Researcher: The target is an HTH lysR-type domain-containing protein from unclassified Candidatus Hydrogenedentes, possibly just one domain of it.

Target sequence: MHLKVSVRIIDSKGRRVFGDGIAELLMLVEETGTIASAARSMNMAYSKAWKIIRNFERALGKKALHCEKGGRKKGSAILTPDAKRLLKTFISTRKNCISFVKKSEKSLLAYFKR

Starting minibinder: DEEDYEDENYGTLYLPDGEPVAIEFTSDTTAIVRFDNGSEKTLTFPPEVIERLRKAGRGEAKITPNSPYLTEEEARAFLRALDQ

A model of the two together, with the target as the first chain:
């Protein structure tokens, strides 16, 4: 038995606009340079990966990706400064939430063990 | 975790060489093609062509002159626009 923590950013209509899935996808895009490679690493359909990215961009009001060195055939997909900053803040926030919850885990779980 | 929103304005297409692209429909005459390296191109077509491209994107179609969703002329026009 353990506590699980998940951090999600929710818009005013209750829709999820950021969370662990999109965070991992964005990190993999920056590491691999393409959406296809990132999606493959997550066992995710290419069309789903783009849908996730576009939903995030719509909520952000800005692009999350651009092509380093431009052009259809050349360059790599990289995170925009705005997406990079949000991703860093999200990872830090999640880390702090997990650390806080771990301080209380024994106390909460004690009600279920005897 | 869950990204649960359906968006009718998005689709996936495959180019003749198998290259996957995303397509986003921004109006009844405009679409943005987004390539795997993060680059993009804005295209303009008549509304009837845009609607057939929506169907093709939902079906994740390969765009060739024999595409099941587009006429030969529509498919050729689409591919020409991407090369400009």
């Amino acid at each position: 038995m353990h506590l699980k923590v998940s951090v999600r950013i929710i818009d005013s209509k209750g829709r999820r606009v950021f969370g662990d899935g999109i965070a991992e996808l964005l990190m993999l895009v920056e590491e691999t340079g393409t959406i296809a490679s990132a999606a493959r690493s997550m066992n995710m359909a290419y069309s789903k990966a783009w849908k996730i990215i576009r939903n995030f961009e719509r909520a952000l009001g800005k692009k999350a990706l651009h092509c380093e060195k431009g052009g259809r055939k050349k360059g790599s997909a990289i995170l925009t400064p705005d997406a990079k900053r949000l991703l860093k803040t999200f990872i830090s926030t999640r880390k702090n939430c997990i650390s806080f919850v771990k301080k209380s885990e024994k106390s909460l779980l004690a009600y279920f063990k005897r | 975790d869950e990204e649960d929103y359906e968006d009718e304005n998005y689709g996936t297409l495959y180019l003749p060489d198998g290259e996957p692209v995303a397509i986003e429909f921004t109006s009844d005459t405009t679409a943005i093609v987004r390539f795997d390296n993060g680059s993009e191109k804005t295209l303009t077509f008549p509304p009837e062509v845009i609607e057939r491209l929506r169907k093709a994107g939902r079906g994740e179609a390969k765009i060739t002159p024999n595409s099941p969703y587009l006429t030969e002329e529509e498919a050729r026009a689409f591919l020409r626009a991407l090369d400009q």

Modeller: All structures and outcomes here are model predictions, so experiments might show different effects on binding.

Researcher: What does V21L/E60Q do to the binder?

Modeller: It ranks about level with the start. Valine or leucine at 21, in strand 2, only grazes target Y46. Loop residue E60 hydrogen-bonds to target S47, while glutamine just brushes it, so that bond seems dispensable. The start remains the baseline.

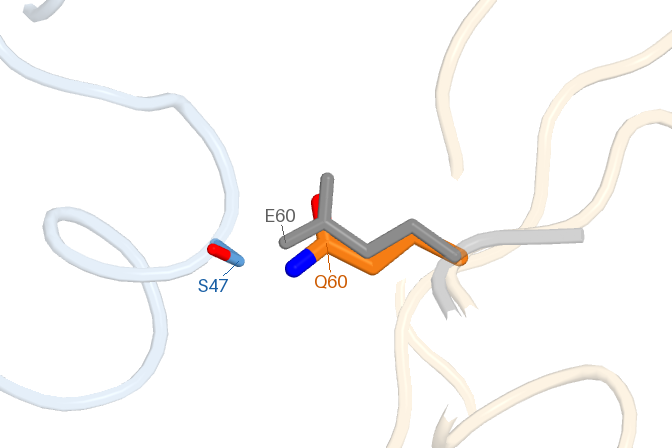
E60Q beside target S47, with the old side chain gray, the new one orange and target residues blue. Dashes in these pictures mark polar contacts in a single prediction; the text counts only contacts that most of the models share.

Researcher: And E2I/Y5N, in helix 1?

Modeller: The ranking hardly moves, so neither swap is kept. Position 2 has no lasting contact either way. Y5 hydrogen-bonds to the backbone of target R16 and, through its own backbone, to target K51. Asparagine loses these, apparently at little cost.

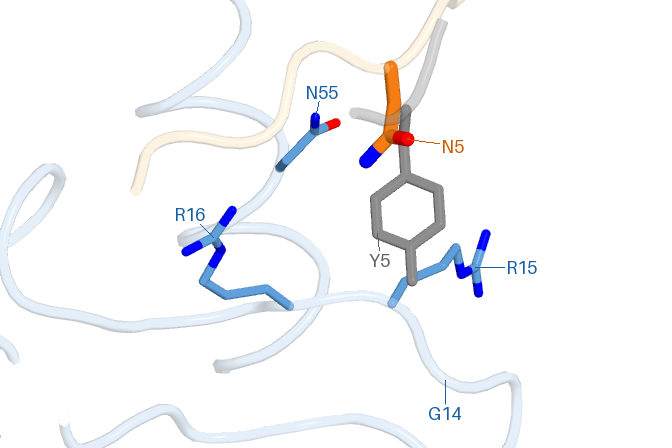
Y5N with target G14, R15, R16 and N55.

Researcher: What about Y10A, in strand 1?

Modeller: That ranks higher and becomes the baseline. The tyrosine lies against target W50 and R54, whereas alanine touches only R54. Lost contact doesn't itself explain a gain, but the ring may crowd those large side chains, leaving a methyl group the easier fit.

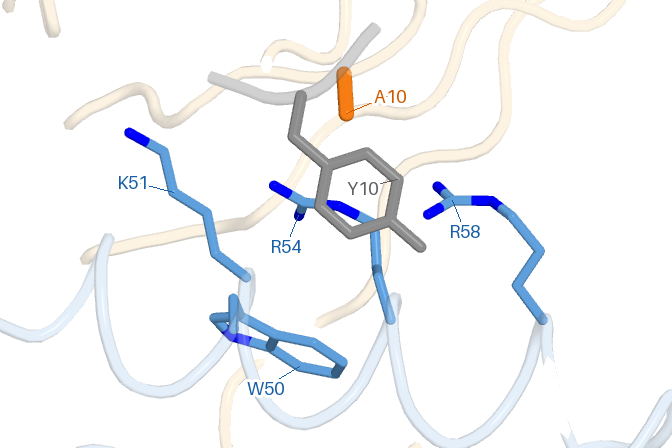
Y10A with target W50, K51, R54 and R58.

Researcher: How does E2Y/E40Q fare on top of that?

Modeller: It ranks lower and is dropped. E2 only skims target R16 and K48, while tyrosine settles against target G21, M42, M44, K48 and I52. In strand 4, however, Q40 loses the salt bridge from E40 to target K63, and binder D7 exchanges its bridges to target R54 and R58 for one to K51. The new packing may not repay those changes.

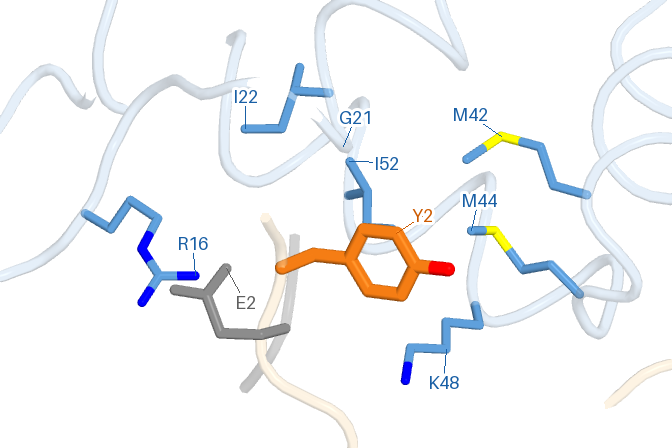
E2Y with target R16, G21, I22, M42, M44, K48 and I52.

Researcher: Suppose the swaps are A10R/L82D.

Modeller: The design ranks far lower, with no reliable placement on the target, so the baseline stands. Arginine at 10 would bring bulk and positive charge up against target R54, where alanine fits. That is a plausible cause, but L82 in helix 3, which grazes target R72, changes too.

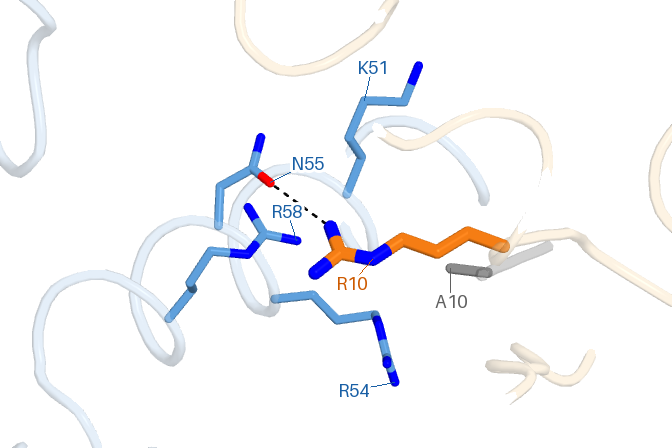
A10R with target K51, R54, N55 and R58.

Researcher: What happens with R34E, in strand 3?

Modeller: This single swap ranks far lower and is discarded. Binder R34 rests on target W50 and forms a salt bridge with target E57, despite lying near the positive target K63. Glutamate still touches W50 and pairs with K63 instead, while binder D7 and E24 lose contact with target R54. The E57 pairing appears to be the more valuable one.

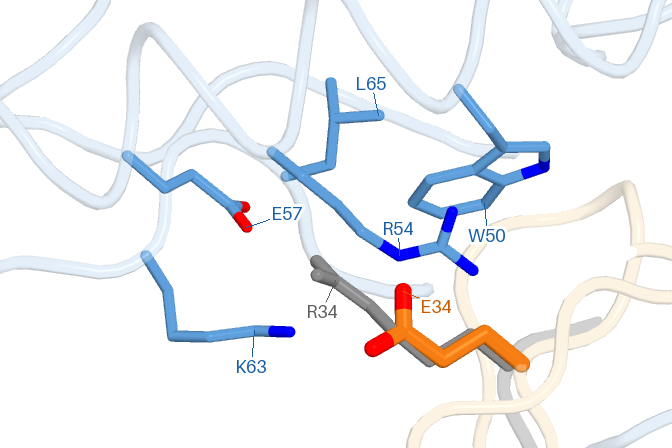
R34E with target W50, R54, E57, K63 and L65.

Researcher: And R34Y/N37D?

Modeller: It ranks lower, so neither is retained. Y34 lies on target W50 and R54 but cannot form the E57 bridge. Binder N37, in a loop, hydrogen-bonds to the backbone of target G71, R72 and K74. Aspartate loses those bonds, keeping the backbone link to target A77 and touching C67, G75 and S76. Either loss could matter.

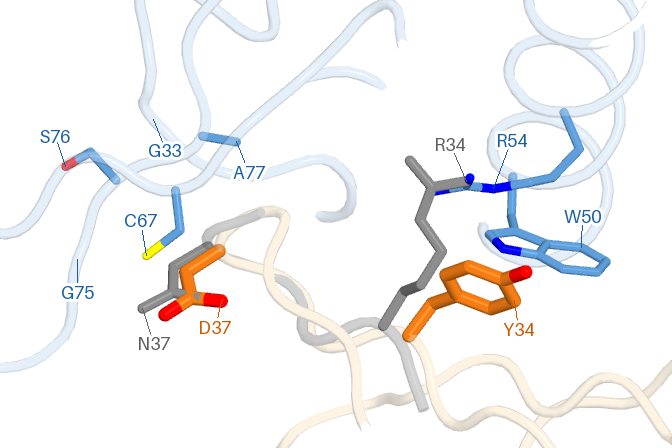
N37D and R34Y with target G33, W50, R54, C67, G75, S76 and A77.

Researcher: How about a neutral side chain, R34Q?

Modeller: Glutamine ranks lower and isn't kept. It preserves contact with target W50 and removes the like charge near K63, but gives up the bridge to E57. That suggests the arginine's charge is useful in itself.

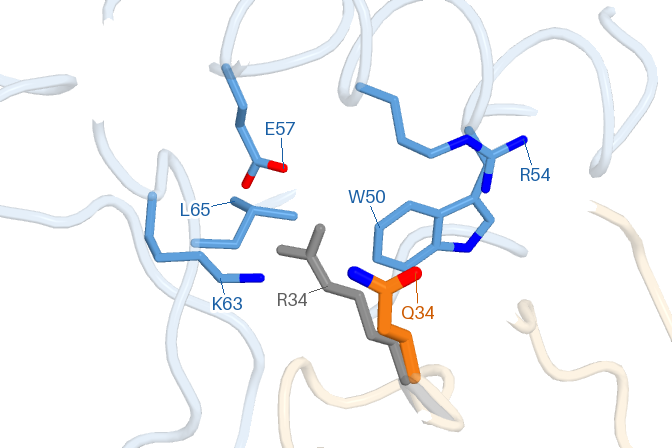
R34Q with target W50, R54, E57, K63 and L65.

Researcher: What does D1V/R34Y give?

Modeller: A lower rank, leaving the baseline as it is. Binder D1 only brushes target D20, and valine finds no stable partner. Y34 touches target W50 without the E57 bridge, and binder D7, A10 and E24 lose their contacts with target R54. Given the other swaps at 34, tyrosine is the likelier cause.

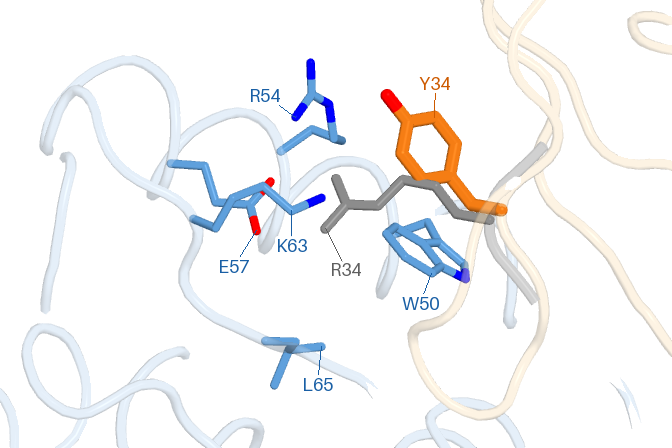
R34Y with target W50, R54, E57, K63 and L65.

Researcher: And D1N alone?

Modeller: It ranks much the same and is set aside. The faint contact with target D20 goes, as does the bridge from binder D7 to target R54, so neither looks essential.

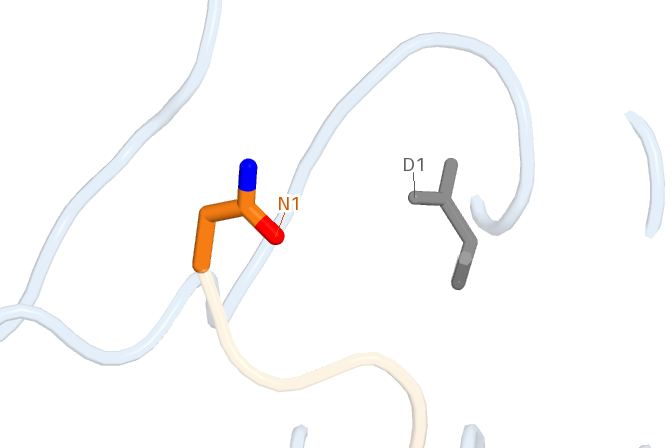
D1N, with the old binder laid onto the new pose and no target residue near enough to draw.

Researcher: What comes of N37I?

Modeller: Isoleucine ranks lower, so asparagine stays. The new side chain lies against target C67 and the stretch from R72 to S76, and the backbone bond to A77 survives. But a hydrocarbon cannot replace the amide's hydrogen bonds to target G71, R72 and K74. This loop's backbone seems to need a polar partner more than broad contact.

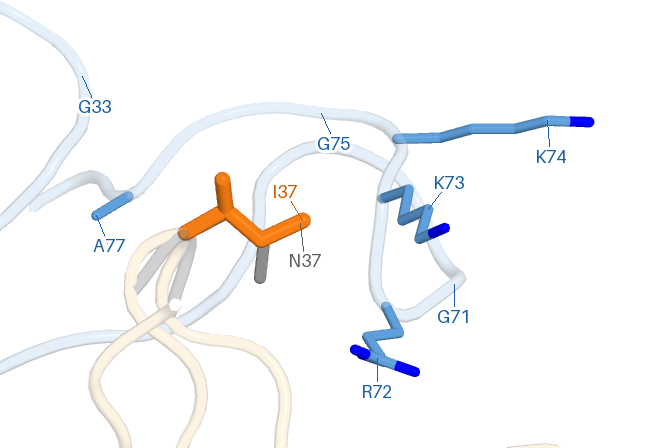
N37I with target G33, G71, R72, K73, K74, G75 and A77.

Researcher: What about D1L?

Modeller: The rank is essentially unchanged, and so is the baseline. Leucine grazes target R16 where aspartate grazed D20, probably too lightly to matter.

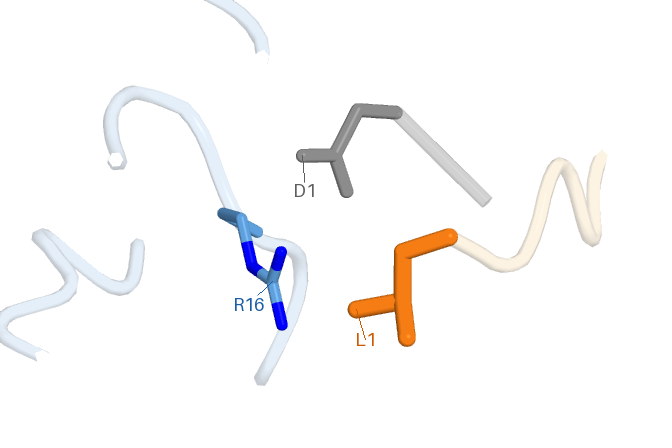
D1L near target R16, with the old binder laid onto the new pose.

Researcher: And E2M?

Modeller: It ties with the baseline and isn't adopted. Methionine trades faint contacts with target R16 and K48 for packing against G21, I22, M42, M44 and I52. That largely hydrophobic patch suits it chemically, so the contacts don't explain the lack of gain.

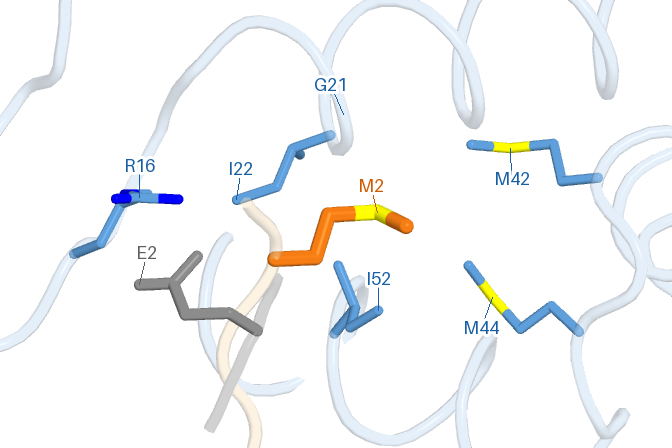
E2M with target R16, G21, I22, M42, M44 and I52.

Researcher: How does E3Q/A22G compare?

Modeller: It ranks about even, and neither swap carries forward. E3 has no persistent contact, and glutamine only skims target R15 and R16. In strand 2, glycine loosens the contact that A22 makes with target W50. Binder A10 now touches W50 and binder E24 pairs with target R58, which may compensate.

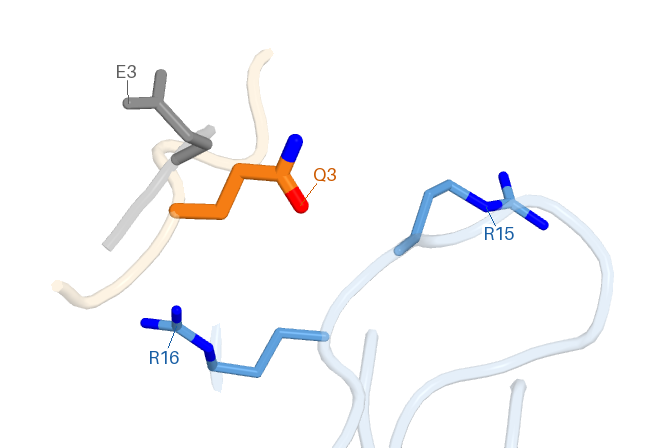
E3Q with target R15 and R16.

Researcher: What does D7A/S39Y do?

Modeller: The pair ranks far higher and becomes the baseline. In strand 4, S39 touches target C67 and hydrogen-bonds to the backbone of G71. Tyrosine gives up that bond but spreads across C67, G71 and R72, a good use of a flat ring. A7 loses the bridges to target R54 and R58, while helix 1 gains other contacts: binder E2 with target N55, Y5 with R58, and E6 with K51. Better loop coverage, a resettled helix or both could be responsible, since neither swap appears alone.

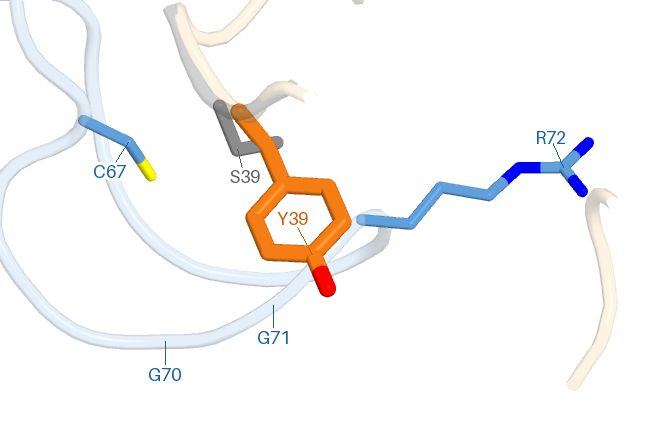
S39Y with target C67, G70, G71 and R72.

Researcher: From there, what about D36E/E40N?

Modeller: That ranks far lower and is rejected. Loop residue D36 sits against target T34 and A36 and hydrogen-bonds to the backbone of I35 and A36. The longer glutamate keeps the side-chain bonds and reaches target Y46, but loses the backbone-to-backbone bond with I35, and the binder shifts. N40 also loses the bridge to target K63. Both swaps may contribute.

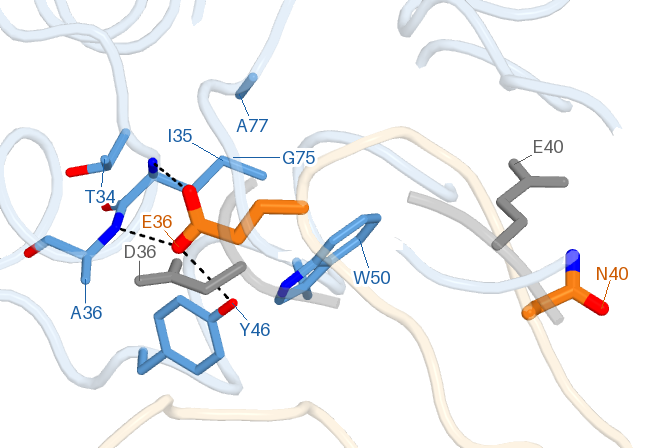
D36E and E40N with target T34, I35, A36, Y46, W50, G75 and A77.

Researcher: And D1S/E6A?

Modeller: The result ranks lower, so the baseline holds. In this baseline, binder D1 forms a salt bridge with target R15, and E6 bridges to R54 while touching K51. Serine makes no lasting contact, alanine only brushes target R58, and binder E2 and Y5 lose their packing. The acids probably help hold helix 1 against this basic surface, though their shares can't be separated.

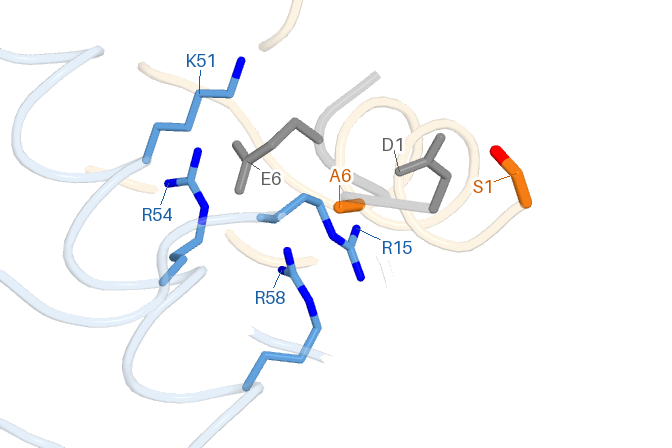
E6A and D1S with target R15, K51, R54 and R58.

Researcher: What about D1E/N37D?

Modeller: It ranks far lower and is not kept. No dependable pose emerges, so the new contacts are unknown. Glutamate retains the charge that D1 offers target R15, whereas aspartate lacks the amide donor that N37 offers the backbone of the target's loop. Position 37 is the stronger suspect, but it isn't isolated here.

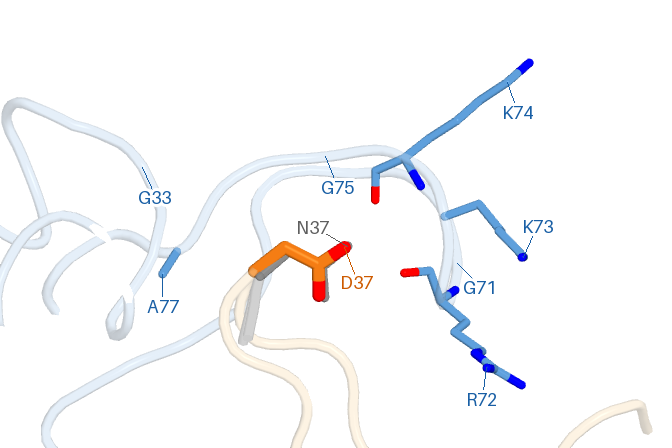
N37D with target G33, G71, R72, K73, K74, G75 and A77, the variant laid onto the earlier design's pose.

Researcher: Which design is best overall?

Modeller: The one carrying D7A/Y10A/S39Y, which ranks far higher than the start and has a confidently predicted interface.

Its sequence: DEEDYEAENAGTLYLPDGEPVAIEFTSDTTAIVRFDNGYEKTLTFPPEVIERLRKAGRGEAKITPNSPYLTEEEARAFLRALDQ

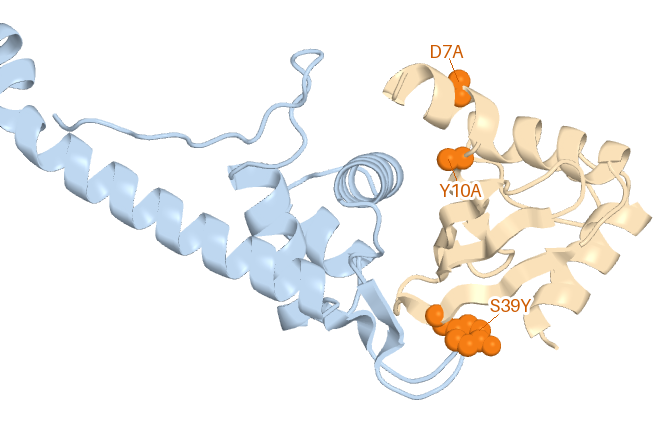
The final complex, with the target pale blue, the binder pale orange and side chains that differ from the start as orange spheres.

Researcher: So what does this target want from a binder?

Modeller: The predictions favor arginine at binder position 34, lying on target W50 and pairing with E57, and asparagine at 37, bonding to the backbone of the target's G71 to K74 loop. They also favor a small residue at 10, beside target R54. Those three have support from single swaps.

Paired swaps support tyrosine at 39 over target C67, G71 and R72, together with alanine at 7. They also point to keeping the short aspartate at 36 against the backbone of target I35 and A36, and acids at 1, 6 and 40 facing target R15, R54 and K63.

The predictions argue against losing the positive charge at 34, replacing the amide at 37 or putting bulk at 10. Extra hydrophobic contact is not enough by itself, as it brings no gain at 2 and accompanies a lower rank at 37, where it displaces hydrogen bonds.